# Shaping a nanobody against UPF0235 protein CL469_00980

The target is UPF0235 protein CL469_00980 from an Acidimicrobiaceae bacterium, and the sequence used here may be one domain of it. The site spans helices, strands and loops, mixing hydrophobic and charged side chains.

Target sequence: MENSCIIEARVIPRAQEQKILLQGEIIKIRITEAPVGGRGNESVCRILAKSLKIPKYLISIRSGHKSKKKRVLIEGLSEHEVKKRLSKLAD

Starting nanobody: EVQLVESGGGLVQTGGSLRLSCTASGSISNFHGMGWYRQVPGTQYELVAGITSSGRLLYEDSVKGRFTISRDNAKNTLYLQMNSLKPEDTGMYYCAGFLRSSGTLSWGQGTQVTVSS

Co-folded model of the target and the binder:
Amino acid sequence: MENSCIIEARVIPRAQEQKILLQGEIIKIRITEAPVGGRGNESVCRILAKSLKIPKYLISIRSGHKSKKKRVLIEGLSEHEVKKRLSKLAD
Amino acid sequence: EVQLVESGGGLVQTGGSLRLSCTASGSISNFHGMGWYRQVPGTQYELVAGITSSGRLLYEDSVKGRFTISRDNAKNTLYLQMNSLKPEDTGMYYCAGFLRSSGTLSWGQGTQVTVSS
């Protein structure tokens, strides 16, 4: 249970490309789909898995399935490590 | 360091079954989760099935209902029961575990699965 966290992700829909950004303390996830529904939620998990370099099965949406604000469980990484890995991508 | 060794691959006809095993040299509690990946020649690895330490499961859509992932903690072994095999299931199958200690994947060497028509 240590090295797990729940992050709040802010979904930015209808973007031209899929991208994840850490702006201050806010994790923003750009998707091409609508912010709700199964396709959008899968894209959020897929982008996080790719960006964090962890298996997709360690990522699940815990709440906000129908919202631009989603609480996402990340198993295997602390919030600090999540933000550290995302900060490297912002360069 | 924990080593993963796969076994159970082989040649089987369409519609047949295989059971893959992945034995860890140490406790599988060292992992936050484990999974099976496959690589078809000329492609990238794809996750076939995964299981977390809490028991959550994830299957690739094309294998749902045909494949079952499971684990035996006492034997430090991860399994993949593959039923109703199709030629498109042919590939090299790898066991991988996400290590608690390093936050990275540890991989086995793979076992070949070949499904003839």

Each chain is numbered sequentially, without an antibody numbering scheme. All structures and changes in binding are computed, and none has been checked by experiment. Each step mutates the parent sequence, meaning the best design so far.

At the start, the nanobody's framework and CDR2 loop gather around target Y57, and CDR2 also reaches target E75. CDR1 meets target G76, while CDR3 covers target I54, P55 and L58.

## The three loops around target Y57

What happens when CDR2 receives I51R/L58T? The design ranks worse. In the parent sequence, binder I51 grazes target Y57 and binder L58 rests against target K56 and Y57. The variant cannot be placed reliably on the target, so it offers no contacts to explain the loss.

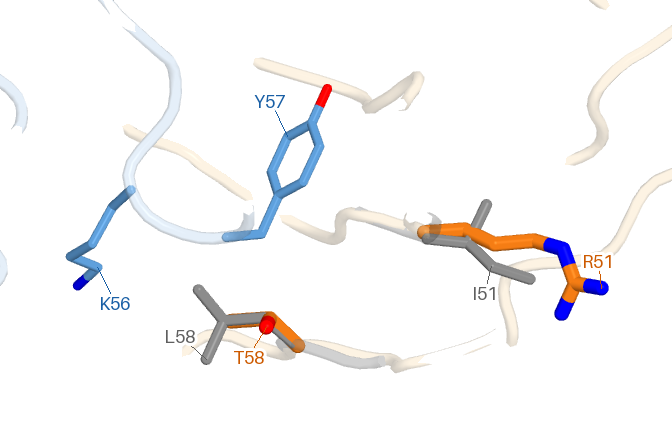
Binder mutations I51R/L58T are shown with target K56 and Y57, with old side chains gray, new ones orange and target residues blue. In every panel, a dashed line is a polar contact in that particular model; only those that persist from model to model count as bonds in the text.

How does H32I/G103F/E105's counterpart in the original sequence, written H32I/G103F/L105E, fare? Predicted binding is stronger, and this becomes the parent sequence. In CDR1, I32 keeps histidine's contact with target G76 and adds target L58. In CDR3, G103 offered only a backbone hydrogen bond to target R85, whereas F103 lies against target I54, G76, L77 and R85. Binder E105 still touches target P55 and adds a hydrogen bond to target Y57, while binder T52 and S54 gain hydrogen bonds to target E75. Covering more hydrophobic surface plausibly helps, though no single mutation can take the credit.

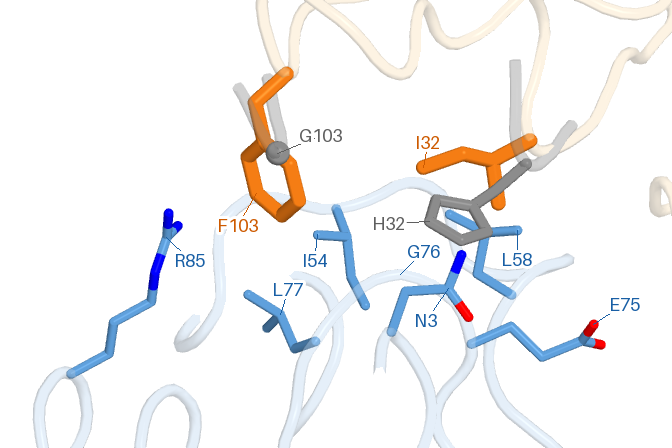
H32I/G103F is shown with target I54, L58, G76, L77 and R85.

What does G33Y/S54G/R56M do across CDR1 and CDR2? It ranks far worse, with no dependable model of the complex. Binder G33 had a backbone hydrogen bond to target Y57, and binder S54 a hydrogen bond to target E75. Binder R56 formed a salt bridge with that glutamate and bonded to the backbone of target Y57. Glycine and methionine cannot supply those polar side-chain interactions, a likely part of the cost.

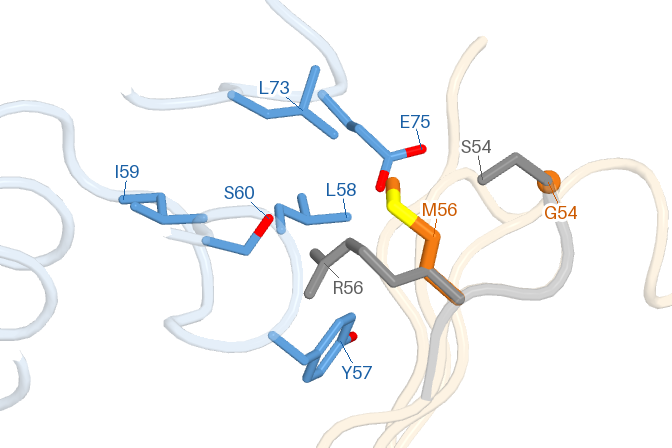
S54G/R56M is drawn on the parent's pose beside target Y57, S60 and E75.

Where does G35M/S54N/F103V, one mutation per loop, leave the design? Predicted binding is much weaker, and the binding geometry is uncertain. Methionine adds bulk where binder G35 skimmed target Y57, asparagine alters a partner of target E75, and valine shortens the side chain that covered target I54 and L77. Any of these could contribute.

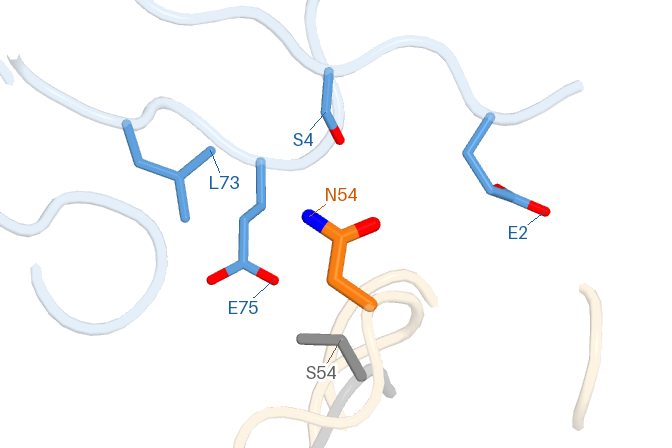
S54N is shown with target E2, L73 and E75.

## CDR3 and its neighbors along the hydrophobic patch

What follows from G33S/T52V/F103L? The set is predicted to be tolerated, ranking about the same, and the parent sequence stays. Binder S33 retains a hydrogen bond to target Y57. In CDR2, V52 touches target Y57 and L58, but the hydrogen bonds from binder positions 52 and 54 to target E75 disappear. Binder L103 gives up target I54 and G76, keeps L77 and reaches E81. A new salt bridge between binder R100 and target E2 may offset the losses.

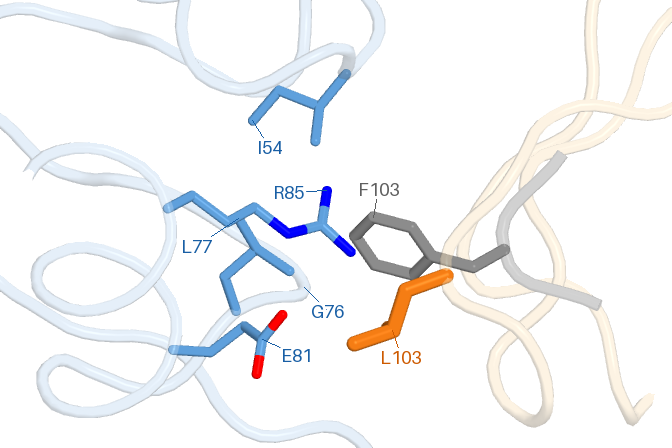
F103L is shown with target I54, L77, E81 and R85.

How does the design respond to G50T/F98L? The pair is predicted to impair binding. In CDR2, T50 makes fuller contact with target Y57 than glycine did. In CDR3, however, L98 keeps only target P55, where phenylalanine also reached target L58, and binder E105 loses its contacts. The aromatic ring may be needed to span this patch.

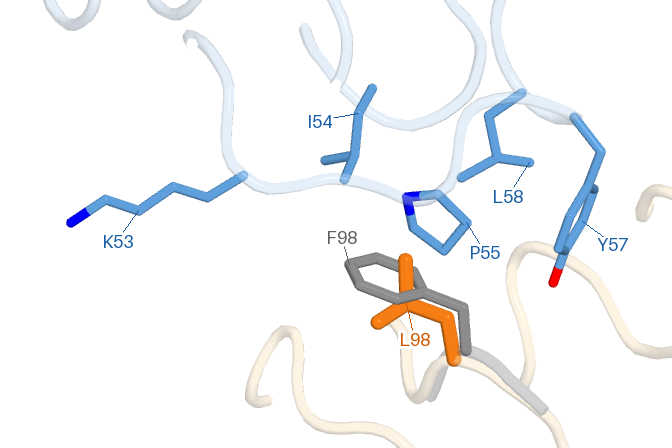
F98L is shown with target I54, P55, Y57 and L58.

Does I32Y/F103L shift the ranking? Predicted binding is essentially unchanged, so the parent sequence is kept. Binder Y32 trades target L58 for N3, and binder L103 again meets target L77 and E81, with a backbone hydrogen bond to R85. Binder T52 and E105 lose hydrogen bonds, while binder M34 gains one and R100 pairs with target E2. The exchanges appear to balance.

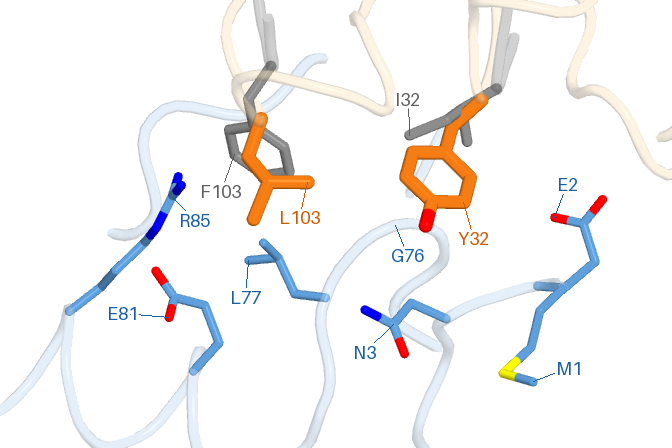
I32Y/F103L is shown with target N3, G76, L77, E81 and R85.

What about I32L/G97N/E105Y? This variant ranks worse. Binder L32 retains isoleucine's contacts and adds target E2. In CDR3, N97 finds no lasting partner where glycine brushed target Y57, and Y105 stays against target P55 but lacks glutamate's hydrogen bond to Y57. These modest changes do not clearly explain the result.

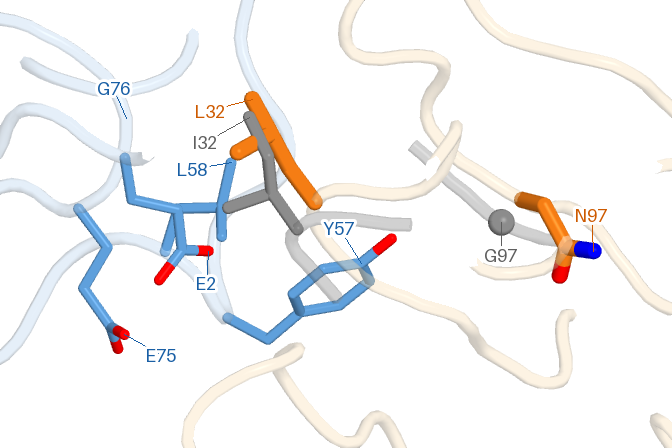
I32L/G97N is shown with target E2, Y57, L58 and G76.

What comes of S54G/F103G/E105L? Predicted binding is weaker. Two CDR3 positions revert to their starting residues, removing the ring against target I54 and L77 and a hydrogen bond to target Y57. Binder positions 52 and 54 also lose hold of target E75, so both hydrophobic and polar losses may matter.

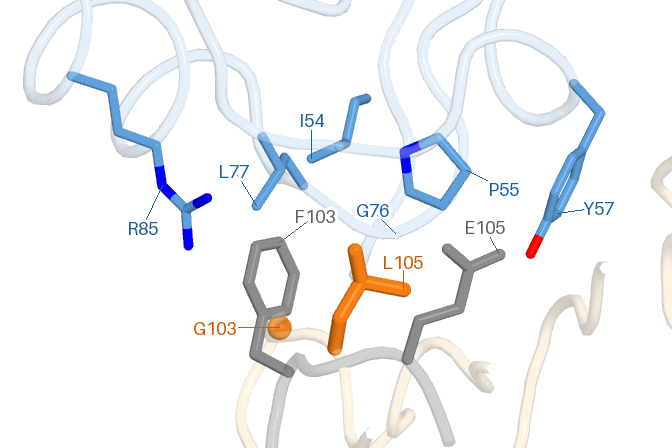
F103G/E105L is shown with target I54, P55, Y57, L77 and R85.

How does I32L/G33V/F103Y compare with the parent sequence? It is predicted to be damaging. Binder L32 preserves the existing contacts, while binder Y103 keeps target I54 and L77, bonds to the G76 backbone and loses R85. Binder V33 touches target P55 and L58 but lacks glycine's backbone hydrogen bond to Y57. Since binder F98 loses target L58, valine may be intruding on its space.

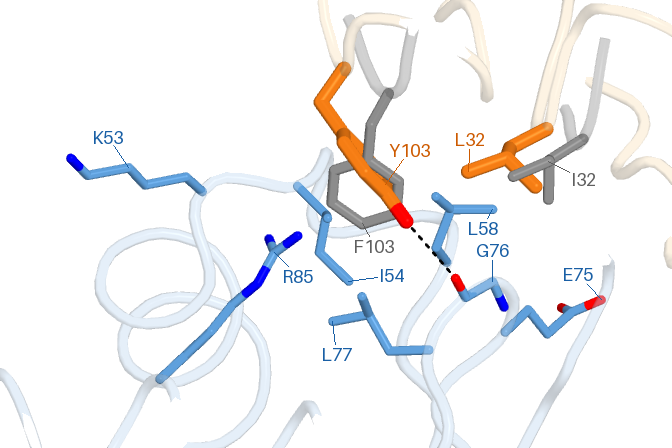
I32L/F103Y is shown with target I54, L58, G76, L77 and R85.

What is the effect of G50R/F98D/F103P? The design ranks far worse, and no trustworthy complex emerges. Both binder phenylalanines had covered hydrophobic target surface, which a charged aspartate and a compact proline would probably match poorly. Arginine also brings bulk and charge to where binder G50 sat beside target Y57.

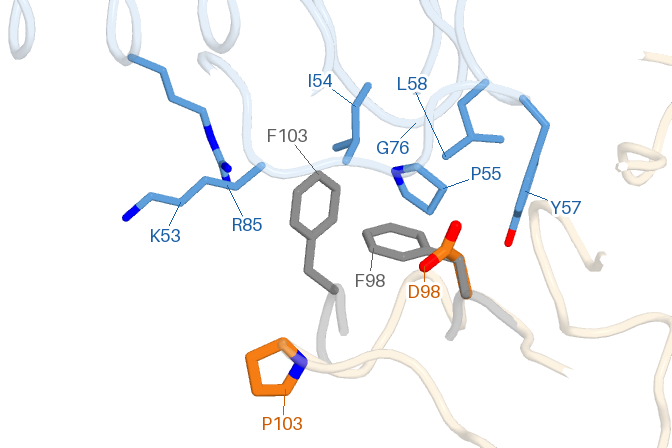
F98D/F103P is drawn on the parent's pose beside target I54, P55, L58 and R85.

## CDR1 beside target Y57

How does M34I/G35A/L57I turn out? It is predicted to improve binding, and all three mutations enter the parent sequence. In CDR1, M34 and G35 had only glancing contact with target Y57. Now I34 makes a backbone hydrogen bond to it and A35 rests against it. Binder position 57, in CDR2, has no stable target contact before or after. A closer fit around the tyrosine may outweigh the loss of its hydrogen bond with binder E105.

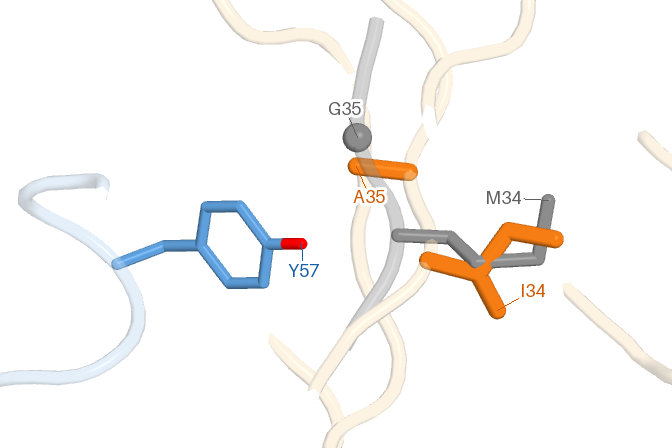
M34I/G35A is shown with target Y57.

What if the same loop takes G33P/I34L? Predicted binding is far weaker, and the variant's placement is unresolved. Both original residues used their backbones to hydrogen-bond to target Y57. Proline restricts backbone shape and has no amide hydrogen, so it could disrupt this arrangement, although leucine's effect cannot be separated out.

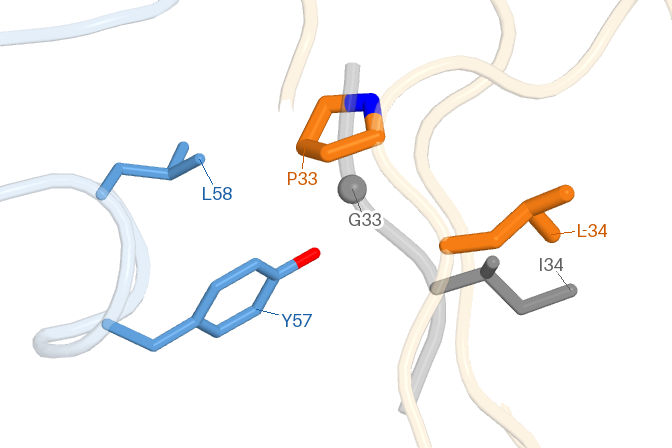
G33P/I34L is shown with target Y57 and L58.

## The loops facing target E75, G76 and L77

Where does S54Y/F98A/F103H rank? It ranks much worse. Binder Y54 touches target E2 in place of serine's hydrogen bond to E75. Binder A98 keeps only target P55, losing I54 and L58, while binder H103 still meets target I54 and L77 but loses R85. Reduced hydrophobic coverage and the missing bond to target E75 are plausible causes.

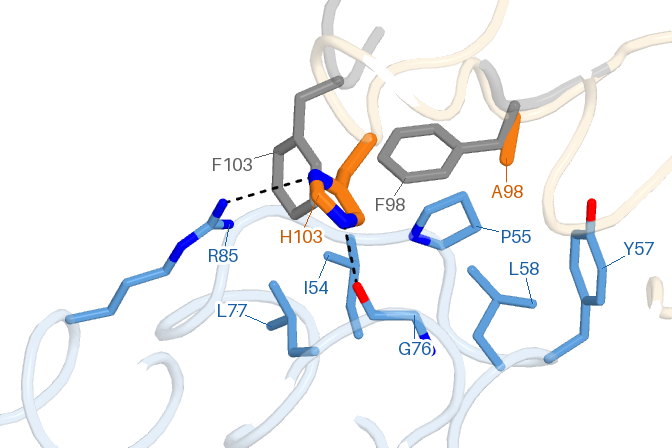
F98A/F103H is shown with target I54, P55, L58, G76 and L77.

What do the two alanines of S53A/F103A do? They are predicted to impair binding. In CDR2, A53 loses serine's faint contacts with target E2 and E75. Binder A103 scarcely reaches target L77 and R85 and no longer meets I54, and binder R100 loses a hydrogen bond to the target G76 backbone. The missing ring is the likelier cause, given how little the serine touched.

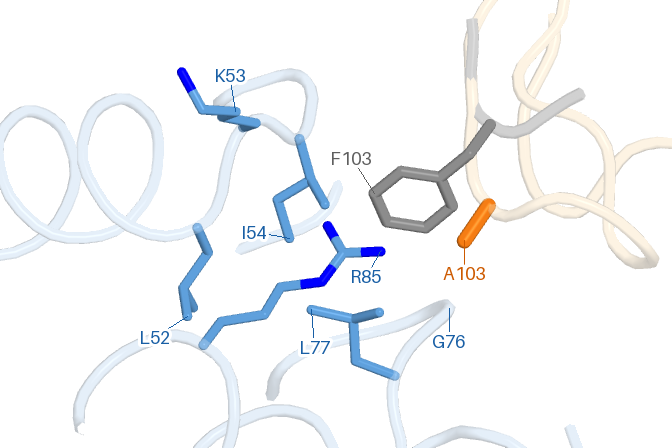
F103A is shown with target I54, L77 and R85.

How does CDR3 respond to R100D/E105V? The pair is predicted to be severely damaging, leaving no credible bound arrangement. Binder R100 had bonded to the backbone of target G76, and binder E105 lay against target P55. Aspartate cannot donate arginine's side-chain hydrogen bonds, and its negative charge may be repelled by target E2 nearby.

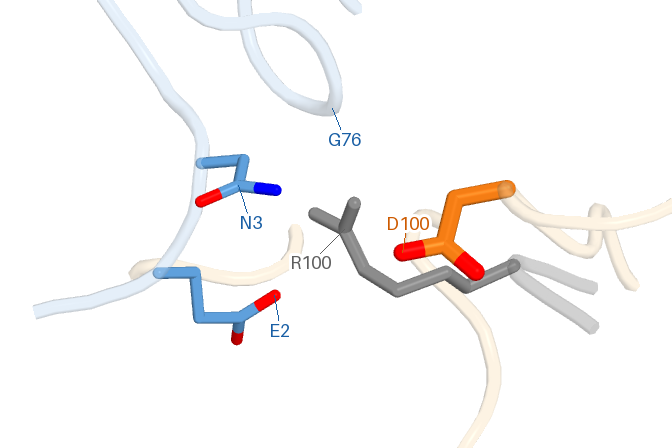
R100D is drawn on the parent's pose beside target E2, N3 and G76.

What results from I32W/S54H/F98L? Predicted binding is weaker. Binder H54 maintains the hydrogen bond to target E75, but binder W32 exchanges target L58 for N3, and binder L98 loses target I54 and L58. Target L58 thus loses two hydrophobic partners, which may explain the decline.

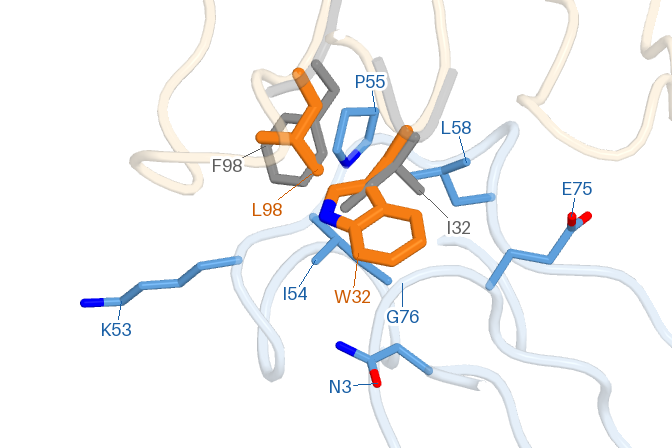
I32W/F98L is shown with target N3, I54, P55, L58 and G76.

## The edges of CDR1 and CDR2

What does I28L/L58T bring? The pair is predicted to be advantageous and is carried forward. Binder position 28, in CDR1, has no persistent target contact in either form, and binder T58 lies against target Y57 as leucine did. Binder R100 loses its bond to the target G76 backbone, so these contact changes do not explain the gain. The result does cast suspicion on I51R in the earlier I51R/L58T step, although the parent sequence was different.

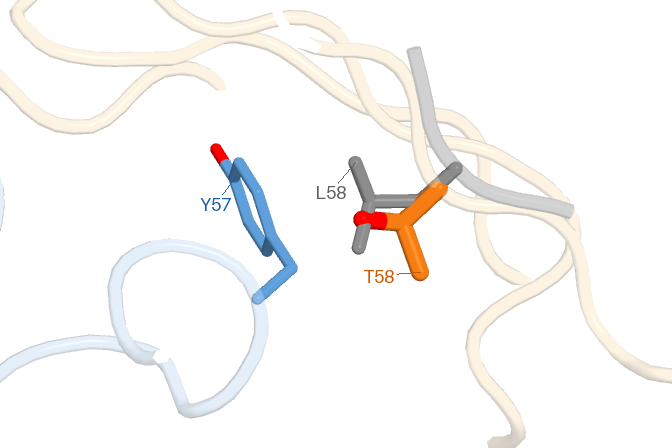
Binder L58T is shown with target Y57.

## What this surface asks of a binder

The best design overall carries I28L/H32I/M34I/G35A/L57I/L58T/G103F/L105E. It ranks far better than the start, and its interface is predicted with moderate confidence.

Final sequence: EVQLVESGGGLVQTGGSLRLSCTASGSLSNFIGIAWYRQVPGTQYELVAGITSSGRITYEDSVKGRFTISRDNAKNTLYLQMNSLKPEDTGMYYCAGFLRSSFTESWGQGTQVTVSS

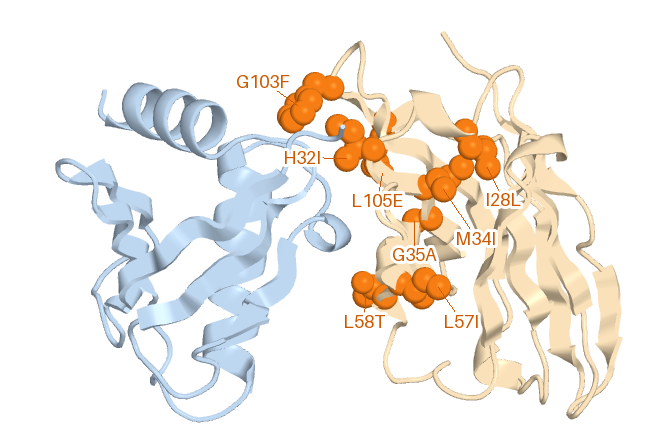
The whole final complex is shown with the target pale blue, the binder pale orange and side chains that differ from the start as orange spheres.

Because every step combines mutations, preferences at single positions remain inferences. The predictions favor a close fit around target Y57, with backbone hydrogen bonds from binder G33 and I34, a small side chain at A35, and support from binder L47, T52 and T58. Serine appears tolerable at binder position 33, whereas tyrosine, valine and proline occur only in poorer designs, as do replacements of binder G50.

Over target I54, P55, L58 and L77, the predictions favor substantial hydrophobic side chains: binder I32, F98 and F103. Every variant that replaces F98 ranks worse. Leucine appears acceptable at binder position 103, while the smaller or more polar residues tried there accompany weaker predicted binding.

The target's acidic residues call for hydrogen-bond donors and positive charge. Binder T52, S54 and R56 engage target E75, and in the final design binder S53 and R100 engage target E2. The predictions favor keeping these partners and avoiding negative charge at binder positions 98 and 100.